Biochemist: What is the starting design, and how does it sit on the target? The target is the YtkA-like domain-containing protein of Cellulophaga phage phiST: MRKLILILSFLFISVGFDEVQDIQFVTATIYHAEEDQCNQDPSTTAFMYEIDMNDPYSDRIIAVSRDLLQAFPNESRVKIEGTRYDGIYTVRDKMNGRWTNKIDILINSDMAQGKWYKVKITRID

The starting minibinder is: MSLNDMSDEELSRLFSEIVERKVARRRDRSPEEREEAEDAIVLQFLSLLGDYFYFEEVSQDPNDPEGARYKFTRRPAPGVDFDEVFREFLALD

Predicted complex (target, then binder):
Amino acid sequence: MRKLILILSFLFISVGFDEVQDIQFVTATIYHAEEDQCNQDPSTTAFMYEIDMNDPYSDRIIAVSRDLLQAFPNESRVKIEGTRYDGIYTVRDKMNGRWTNKIDILINSDMAQGKWYKVKITRID
Amino acid sequence: MSLNDMSDEELSRLFSEIVERKVARRRDRSPEEREEAEDAIVLQFLSLLGDYFYFEEVSQDPNDPEGARYKFTRRPAPGVDFDEVFREFLALD
Repeated sequence: MRKLILILSFLFISVGFDEVQDIQFVTATIYHAEEDQCNQDPSTTAFMYEIDMNDPYSDRIIAVSRDLLQAFPNESRVKIEGTRYDGIYTVRDKMNGRWTNKIDILINSDMAQGKWYKVKITRID
Repeated sequence: MSLNDMSDEELSRLFSEIVERKVARRRDRSPEEREEAEDAIVLQFLSLLGDYFYFEEVSQDPNDPEGARYKFTRRPAPGVDFDEVFREFLALD
């Protein structure tokens, strides 16, 4: 039966889709620790990490958009390729809910601004 | 003047202006909504045209605000008609 064959094909494909995705291509921007931050709703500030305010970039922190948190949860280690700031970072923050498929790299206020498209991020932990 | 005759610098300025114009057509948008719109436009461009250019986003120089925000360098790709390729991009409003 044609329907039975299609069901078996979908089951085979579905098994492949259950694997954790450890590589994604995203839009990357930068942000500063001294940007306007309101006291966030406790439900939205679950990542209570203390930043080194003298050198925030030294902590190697990124924020991720909320759609990325399943693949790149809090405290996950992420390799970034395709930006001025390529390297290994830790997810410690999340972006406003309007954003999708995006990361934000914490830099110091005197470091170069930038925005990059189709940036490769890889979970390495 | 045909786009095929434009320099890479002229094309870069033209593209930057087109992105700005497409974003500006979305009246009464917040800065965040304008950024979302810009991202969508640039990703459409890279989807259609990325094989024909090396693409680089440059930071806006505050001392040269008329400088191109996006920089393209043509790949060596003989036989490409940039008038046709850009027309497809312009139609994606």

Structural biologist: All structures and binding effects here are computed predictions, not measurements. The binder's second helix lays E32, E35, E36, D39, V42 and L43 across target R98, W99, K102, K115, Y117 and K118. Its first strand brings E57 against target K115 and S59 to the backbone of target Q113. Each design is compared with its parent, the best so far.

Biochemist: Suppose E38R and E57L go into the binder. E38 grazes target Y117, and E57 rests on target K115. What happens to binding?

Structural biologist: It is predicted to weaken. L57 still lies against target K115, while R38 finds no lasting partner. Losing two acids and adding a base may suit this positively charged surface poorly.

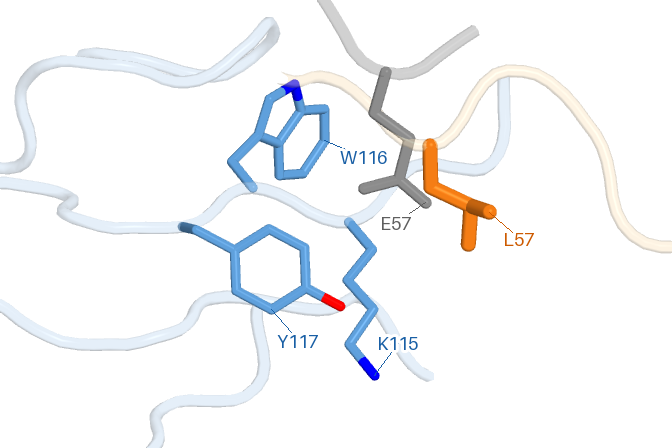
E57L beside target K115, W116 and Y117, with the old side chain gray, the new one orange and target residues blue. Throughout, dashed lines are the polar contacts of just the one model drawn; the text follows the consensus of the predictions, so the two can differ.

Biochemist: Binder E32 touches target R98 and W99, and E36 also meets W99. Do E32V and E36P weaken or strengthen the association?

Structural biologist: They weaken it greatly in the prediction, leaving no reliable placement. Proline may disrupt the helix, and two acids disappear near target R98, but these effects cannot be separated.

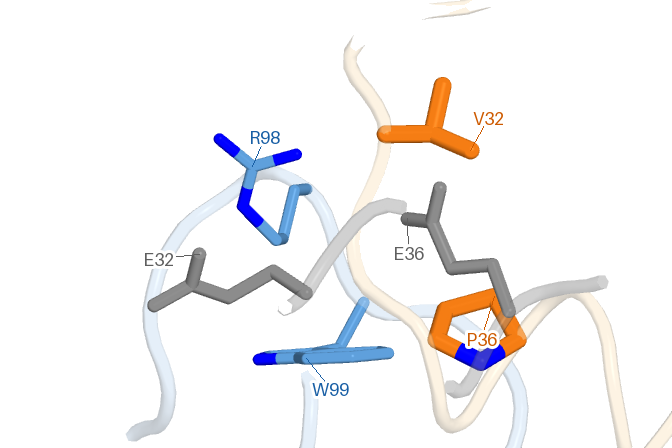
E36P and E32V laid onto the parent's pose, with target R98 and W99.

Biochemist: Binder E35 forms salt bridges with target K102 and K115 and, like E36, leans on target W99. Is a design with E35Q and E36Y predicted to bind more strongly?

Structural biologist: No, it is expected to bind far more weakly, and its position is uncertain. Glutamine keeps roughly the shape of glutamate without the charge, so lost salt bridges are plausible, though the tyrosine may contribute.

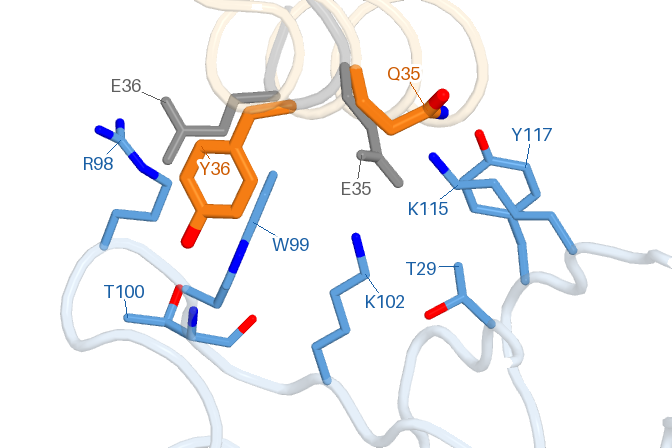
E35Q and E36Y laid onto the parent's pose, near target R98, W99, K102 and K115.

Biochemist: Predict the consequence of E33W and E35Y for target engagement. Binder E33 only brushes target R98, while E35 pairs with those two lysines.

Structural biologist: Probably much weaker engagement, with no convincing bound arrangement in the model. A bulky, neutral ring at 35 presumably cannot replace the carboxylate, although W33 could share the blame.

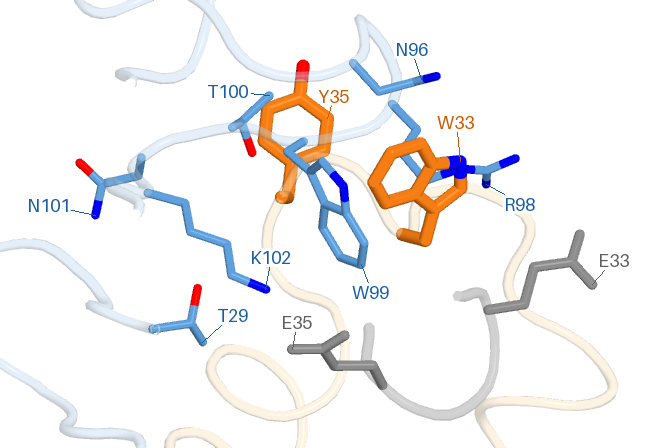
E35Y and E33W laid onto the parent's pose, near target R98, W99 and K102.

Biochemist: D51E and Y52D change the third helix, and Q60W the first strand. None of the old residues steadily touches the target. Is this a better binder than the parent?

Structural biologist: Yes, it is predicted to be better, and it becomes the parent. The new residues make no steady contact either. The binder shifts, and its E57 leaves target K115. The contacts do not explain the gain.

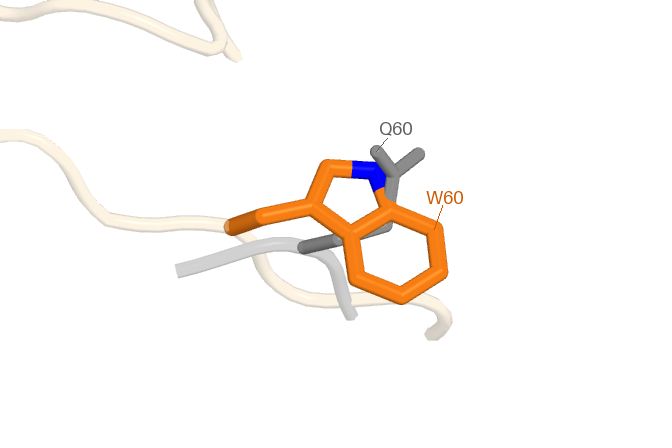
Q60W, with no target residue close enough to draw.

Biochemist: Binder E56, in the first strand, and P76, in a loop, also lack regular target contacts. Do E56L and P76D strengthen the binder's hold?

Structural biologist: Yes, modelled binding strengthens, and both edits carry forward. Neither new residue engages the target, but binder F53 now meets target K118, S59 meets target W116, and Y70 meets target Y117. The benefit may therefore be indirect.

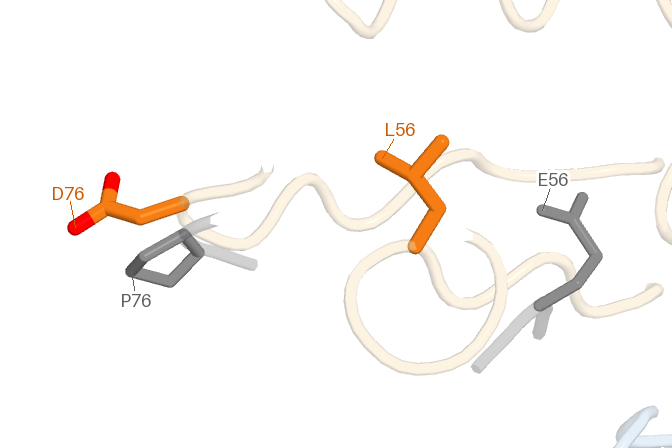
E56L and P76D, with the old binder laid onto the new pose and no target residue close enough to draw.

Biochemist: Suppose we introduce E36Q, D39N and F53L. Here E36 forms a salt bridge with target R98, D39 bridges target K102 and K115 and hydrogen-bonds to Y117, and F53 touches target K118. What happens?

Structural biologist: Predicted binding falls sharply. Q36 hydrogen-bonds to the backbone of target R98, and N39 to target K115 and Y117, while L53 loses contact. Neutral hydrogen bonds seem a poor exchange for those charge pairs, even though binder E32 and E38 pick up salt bridges.

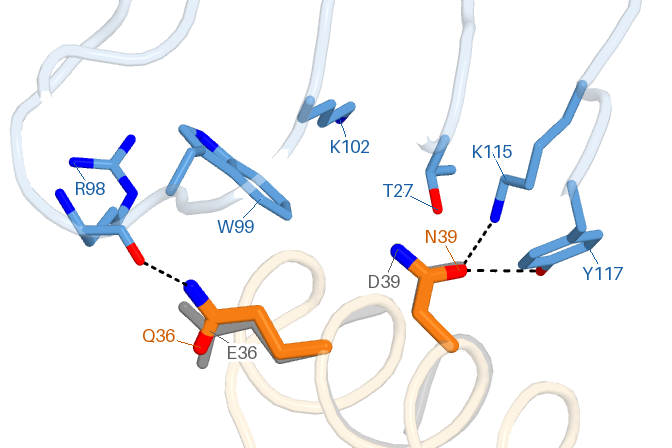
D39N and E36Q near target R98, W99, K102, K115 and Y117.

Biochemist: Do D39I, S59Q and P62L weaken or strengthen the association? D39 holds the target's lysine pair, S59 touches target W116, and loop residue P62 lies on target Q113 and G114.

Structural biologist: They greatly weaken the computed association. The binder moves, I39 sits against target T27 and Y117, Q59 skims target R84, and L62 is out of contact. Isoleucine offers packing but no charge for the lysines, which may be part of the cost.

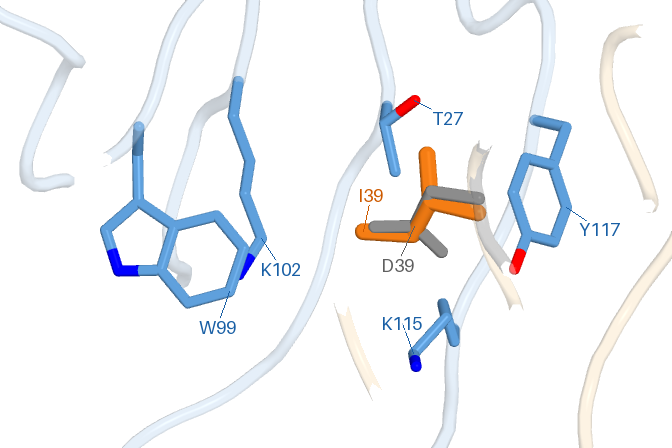
D39I among target T27, W99, K102, K115 and Y117.

Biochemist: Binder V42 rests on target Y117, and W60 now lies against target K115, sharing a backbone hydrogen bond. Are V42Y and W60Y predicted to give stronger binding?

Structural biologist: No, far weaker predicted binding, without a dependable pose. Tyrosine at 42 might crowd target Y117, but neither edit is tested alone.

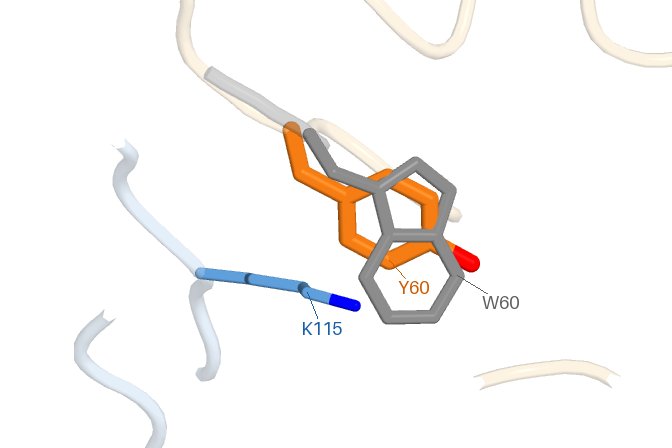
W60Y beside target K115.

Biochemist: What do you predict for E32Y, D39Y and P62H? E32 touches target R98, D39 the lysine pair and target Y117, and P62 target Q113 and G114.

Structural biologist: Probably much weaker engagement. The model offers no trustworthy placement to read contacts from. Trading two acids for large rings could cost both charge pairing and fit.

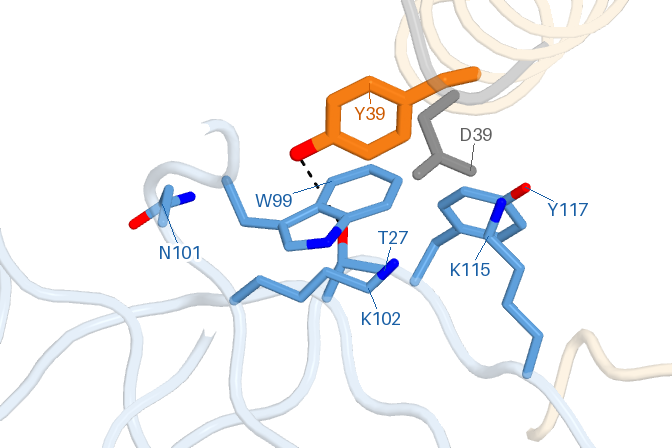
D39Y near target T27, W99, K102, K115 and Y117.

Biochemist: Is a design with E35I, V42W and Y54M better than the parent? E35 bridges the lysine pair, V42 contacts target Y117, and Y54 has no steady partner.

Structural biologist: No, it is predicted to be much poorer. I35 keeps target W99 without the salt bridges, W42 stays on target Y117, and M54 remains unengaged. The binder shifts, taking its L43 and F53 off target K118. Lost charge and added bulk may both matter.

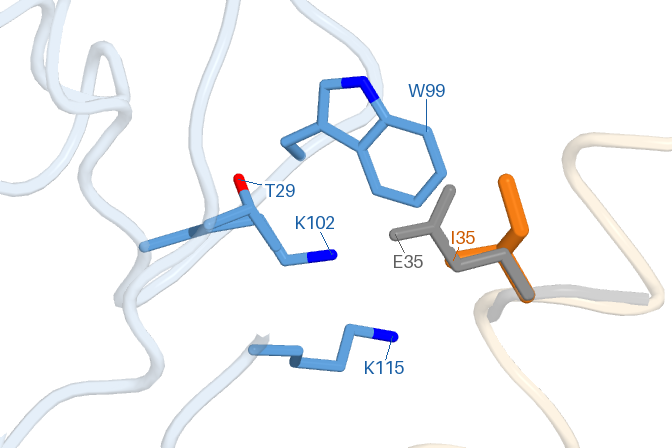
E35I near target T29, W99, K102 and K115.

Biochemist: At the same salt-bridging E35 and unengaged Y54, do E35M and Y54I strengthen the hold?

Structural biologist: No, computed binding gets weaker. M35 lies on target W99 but gives up both lysines, and I54 makes no lasting contact. Every design replacing E35 fares worse, suggesting its charge matters, though each carries other edits.

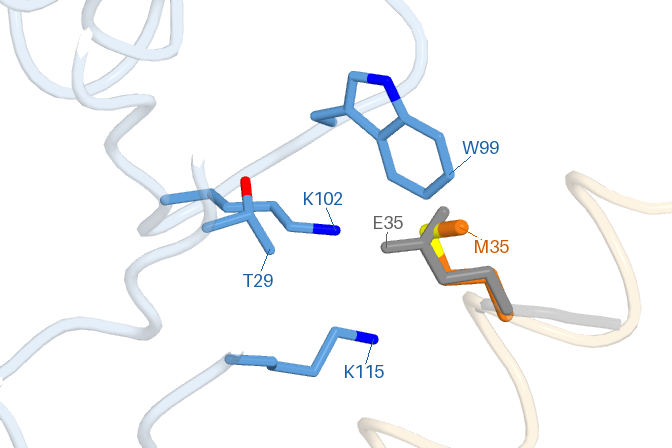
E35M near target T29, W99, K102 and K115.

Biochemist: Suppose R26Y goes into the first helix and K71R into the second strand. Neither old residue steadily contacts the target. What happens?

Structural biologist: Little change in binding is expected, so the parent stays. Binder Y70 slips off target Y117, but both new residues remain outside the interface, which probably explains the tolerance.

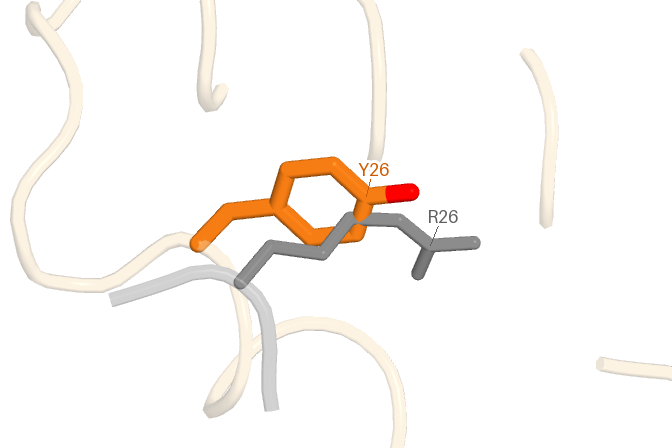
R26Y, with no target residue close enough to draw.

Biochemist: Do L43I, Y54F and N63S weaken or strengthen the association? L43 nestles against target Y117 and K118, Y54 is unengaged, and N63 grazes target Q113.

Structural biologist: They weaken it in the model. I43 only skims target T27 and Y117, and S63 loses contact, although F54 reaches target F25. Isoleucine branches closer to the backbone than leucine and may fill this spot less well.

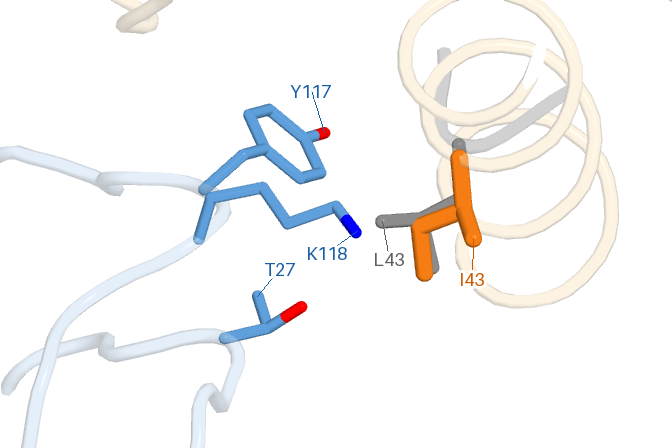
L43I beside target T27, Y117 and K118.

Biochemist: Are E32N, D39E and F53M predicted to improve binding? E32 touches target R98, D39 bridges both lysines, and F53 lies on target K118.

Structural biologist: No, predicted binding is far weaker. The pose shifts, and N32 and M53 lose contact. E39 bridges target K102 and hydrogen-bonds to T27, but drops the K115 bridge and Y117 hydrogen bond. Length may matter alongside charge at 39, though the other edits cloud that inference.

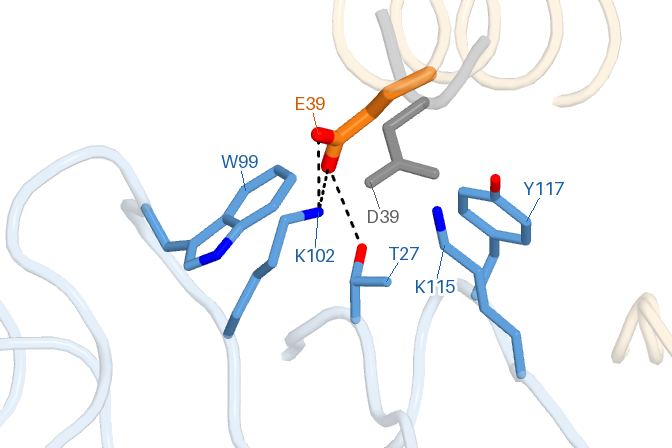
D39E among target T27, W99, K102, K115 and Y117.

Biochemist: Predict the consequence of W60Q and Y70F. W60 touches target K115 and bonds to its backbone, while loop residue Y70 rests on target Y117.

Structural biologist: Stronger engagement is predicted, making this the parent. The restored Q60 keeps both interactions with target K115 and adds a hydrogen bond to Y117, which F70 hardly reaches. Binder V58 gains contact with target Y117, and N63 bonds to the backbone of target Q113. Glutamine may help the strand settle, but either edit could be responsible.

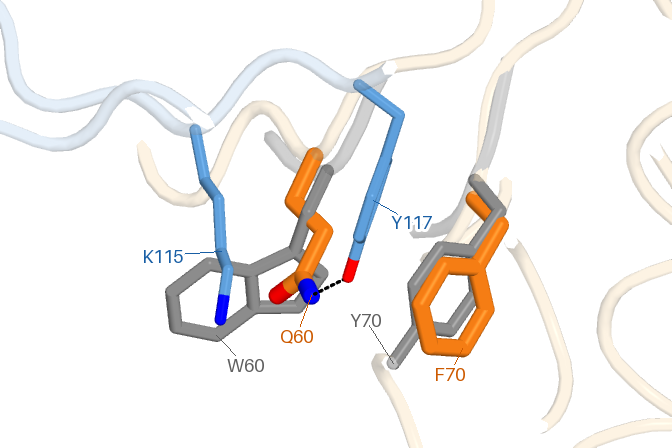
W60Q and Y70F beside target K115 and Y117.

Biochemist: Do E32K, F53V and N63H make a better binder than this parent? E32 touches target R98 and W99, F53 target F25 and K118, and N63 target A112 and Q113.

Structural biologist: No, a much poorer one by prediction. K32 keeps its neighbours but puts positive charge beside target R98. V53 and H63 make only glancing contacts, and binder L43 leaves target Y117 and K118. Repulsion and lost packing probably combine.

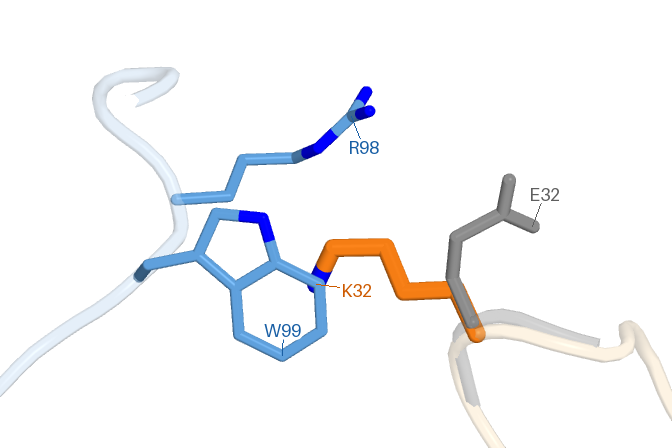
E32K beside target R98 and W99.

Biochemist: Which design is best overall?

Structural biologist: The one carrying D51E, Y52D, E56L, Y70F and P76D, with position 60 back at glutamine. It has a confidently modelled interface and is predicted to bind far better than the start: MSLNDMSDEELSRLFSEIVERKVARRRDRSPEEREEAEDAIVLQFLSLLGEDFYFLEVSQDPNDPEGARFKFTRRDAPGVDFDEVFREFLALD

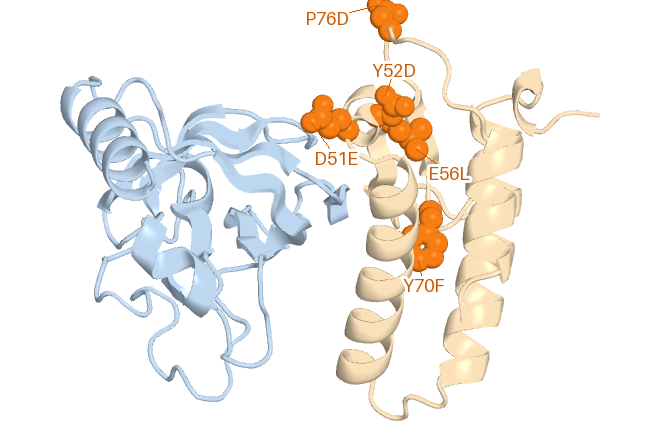
The final complex, with the target pale blue, the binder pale orange and side chains that differ from the start as orange spheres.

Biochemist: What does this target want from a binder?

Structural biologist: The predictions favor an acidic helix face: glutamates at binder 32 and 36 beside target R98 and W99, with glutamate at 35 and the shorter aspartate at 39 pairing with target K102 and K115. Next to these, they favor medium-sized hydrophobic residues, binder V42, L43 and L46, over target Y117 and K118, and aromatic F53 and Y54 against target F25.

They also favor a strand whose V58 and Q60 bond backbone to backbone with target Y117 and K115, supported by binder S59 on target W116, and P62 and N63 at target Q113. Since edits always come in groups, single-position preferences remain inferences. The predictions argue against neutralizing the interface acids, placing positive charge near target R98, or putting proline or large rings into the contacting helix face.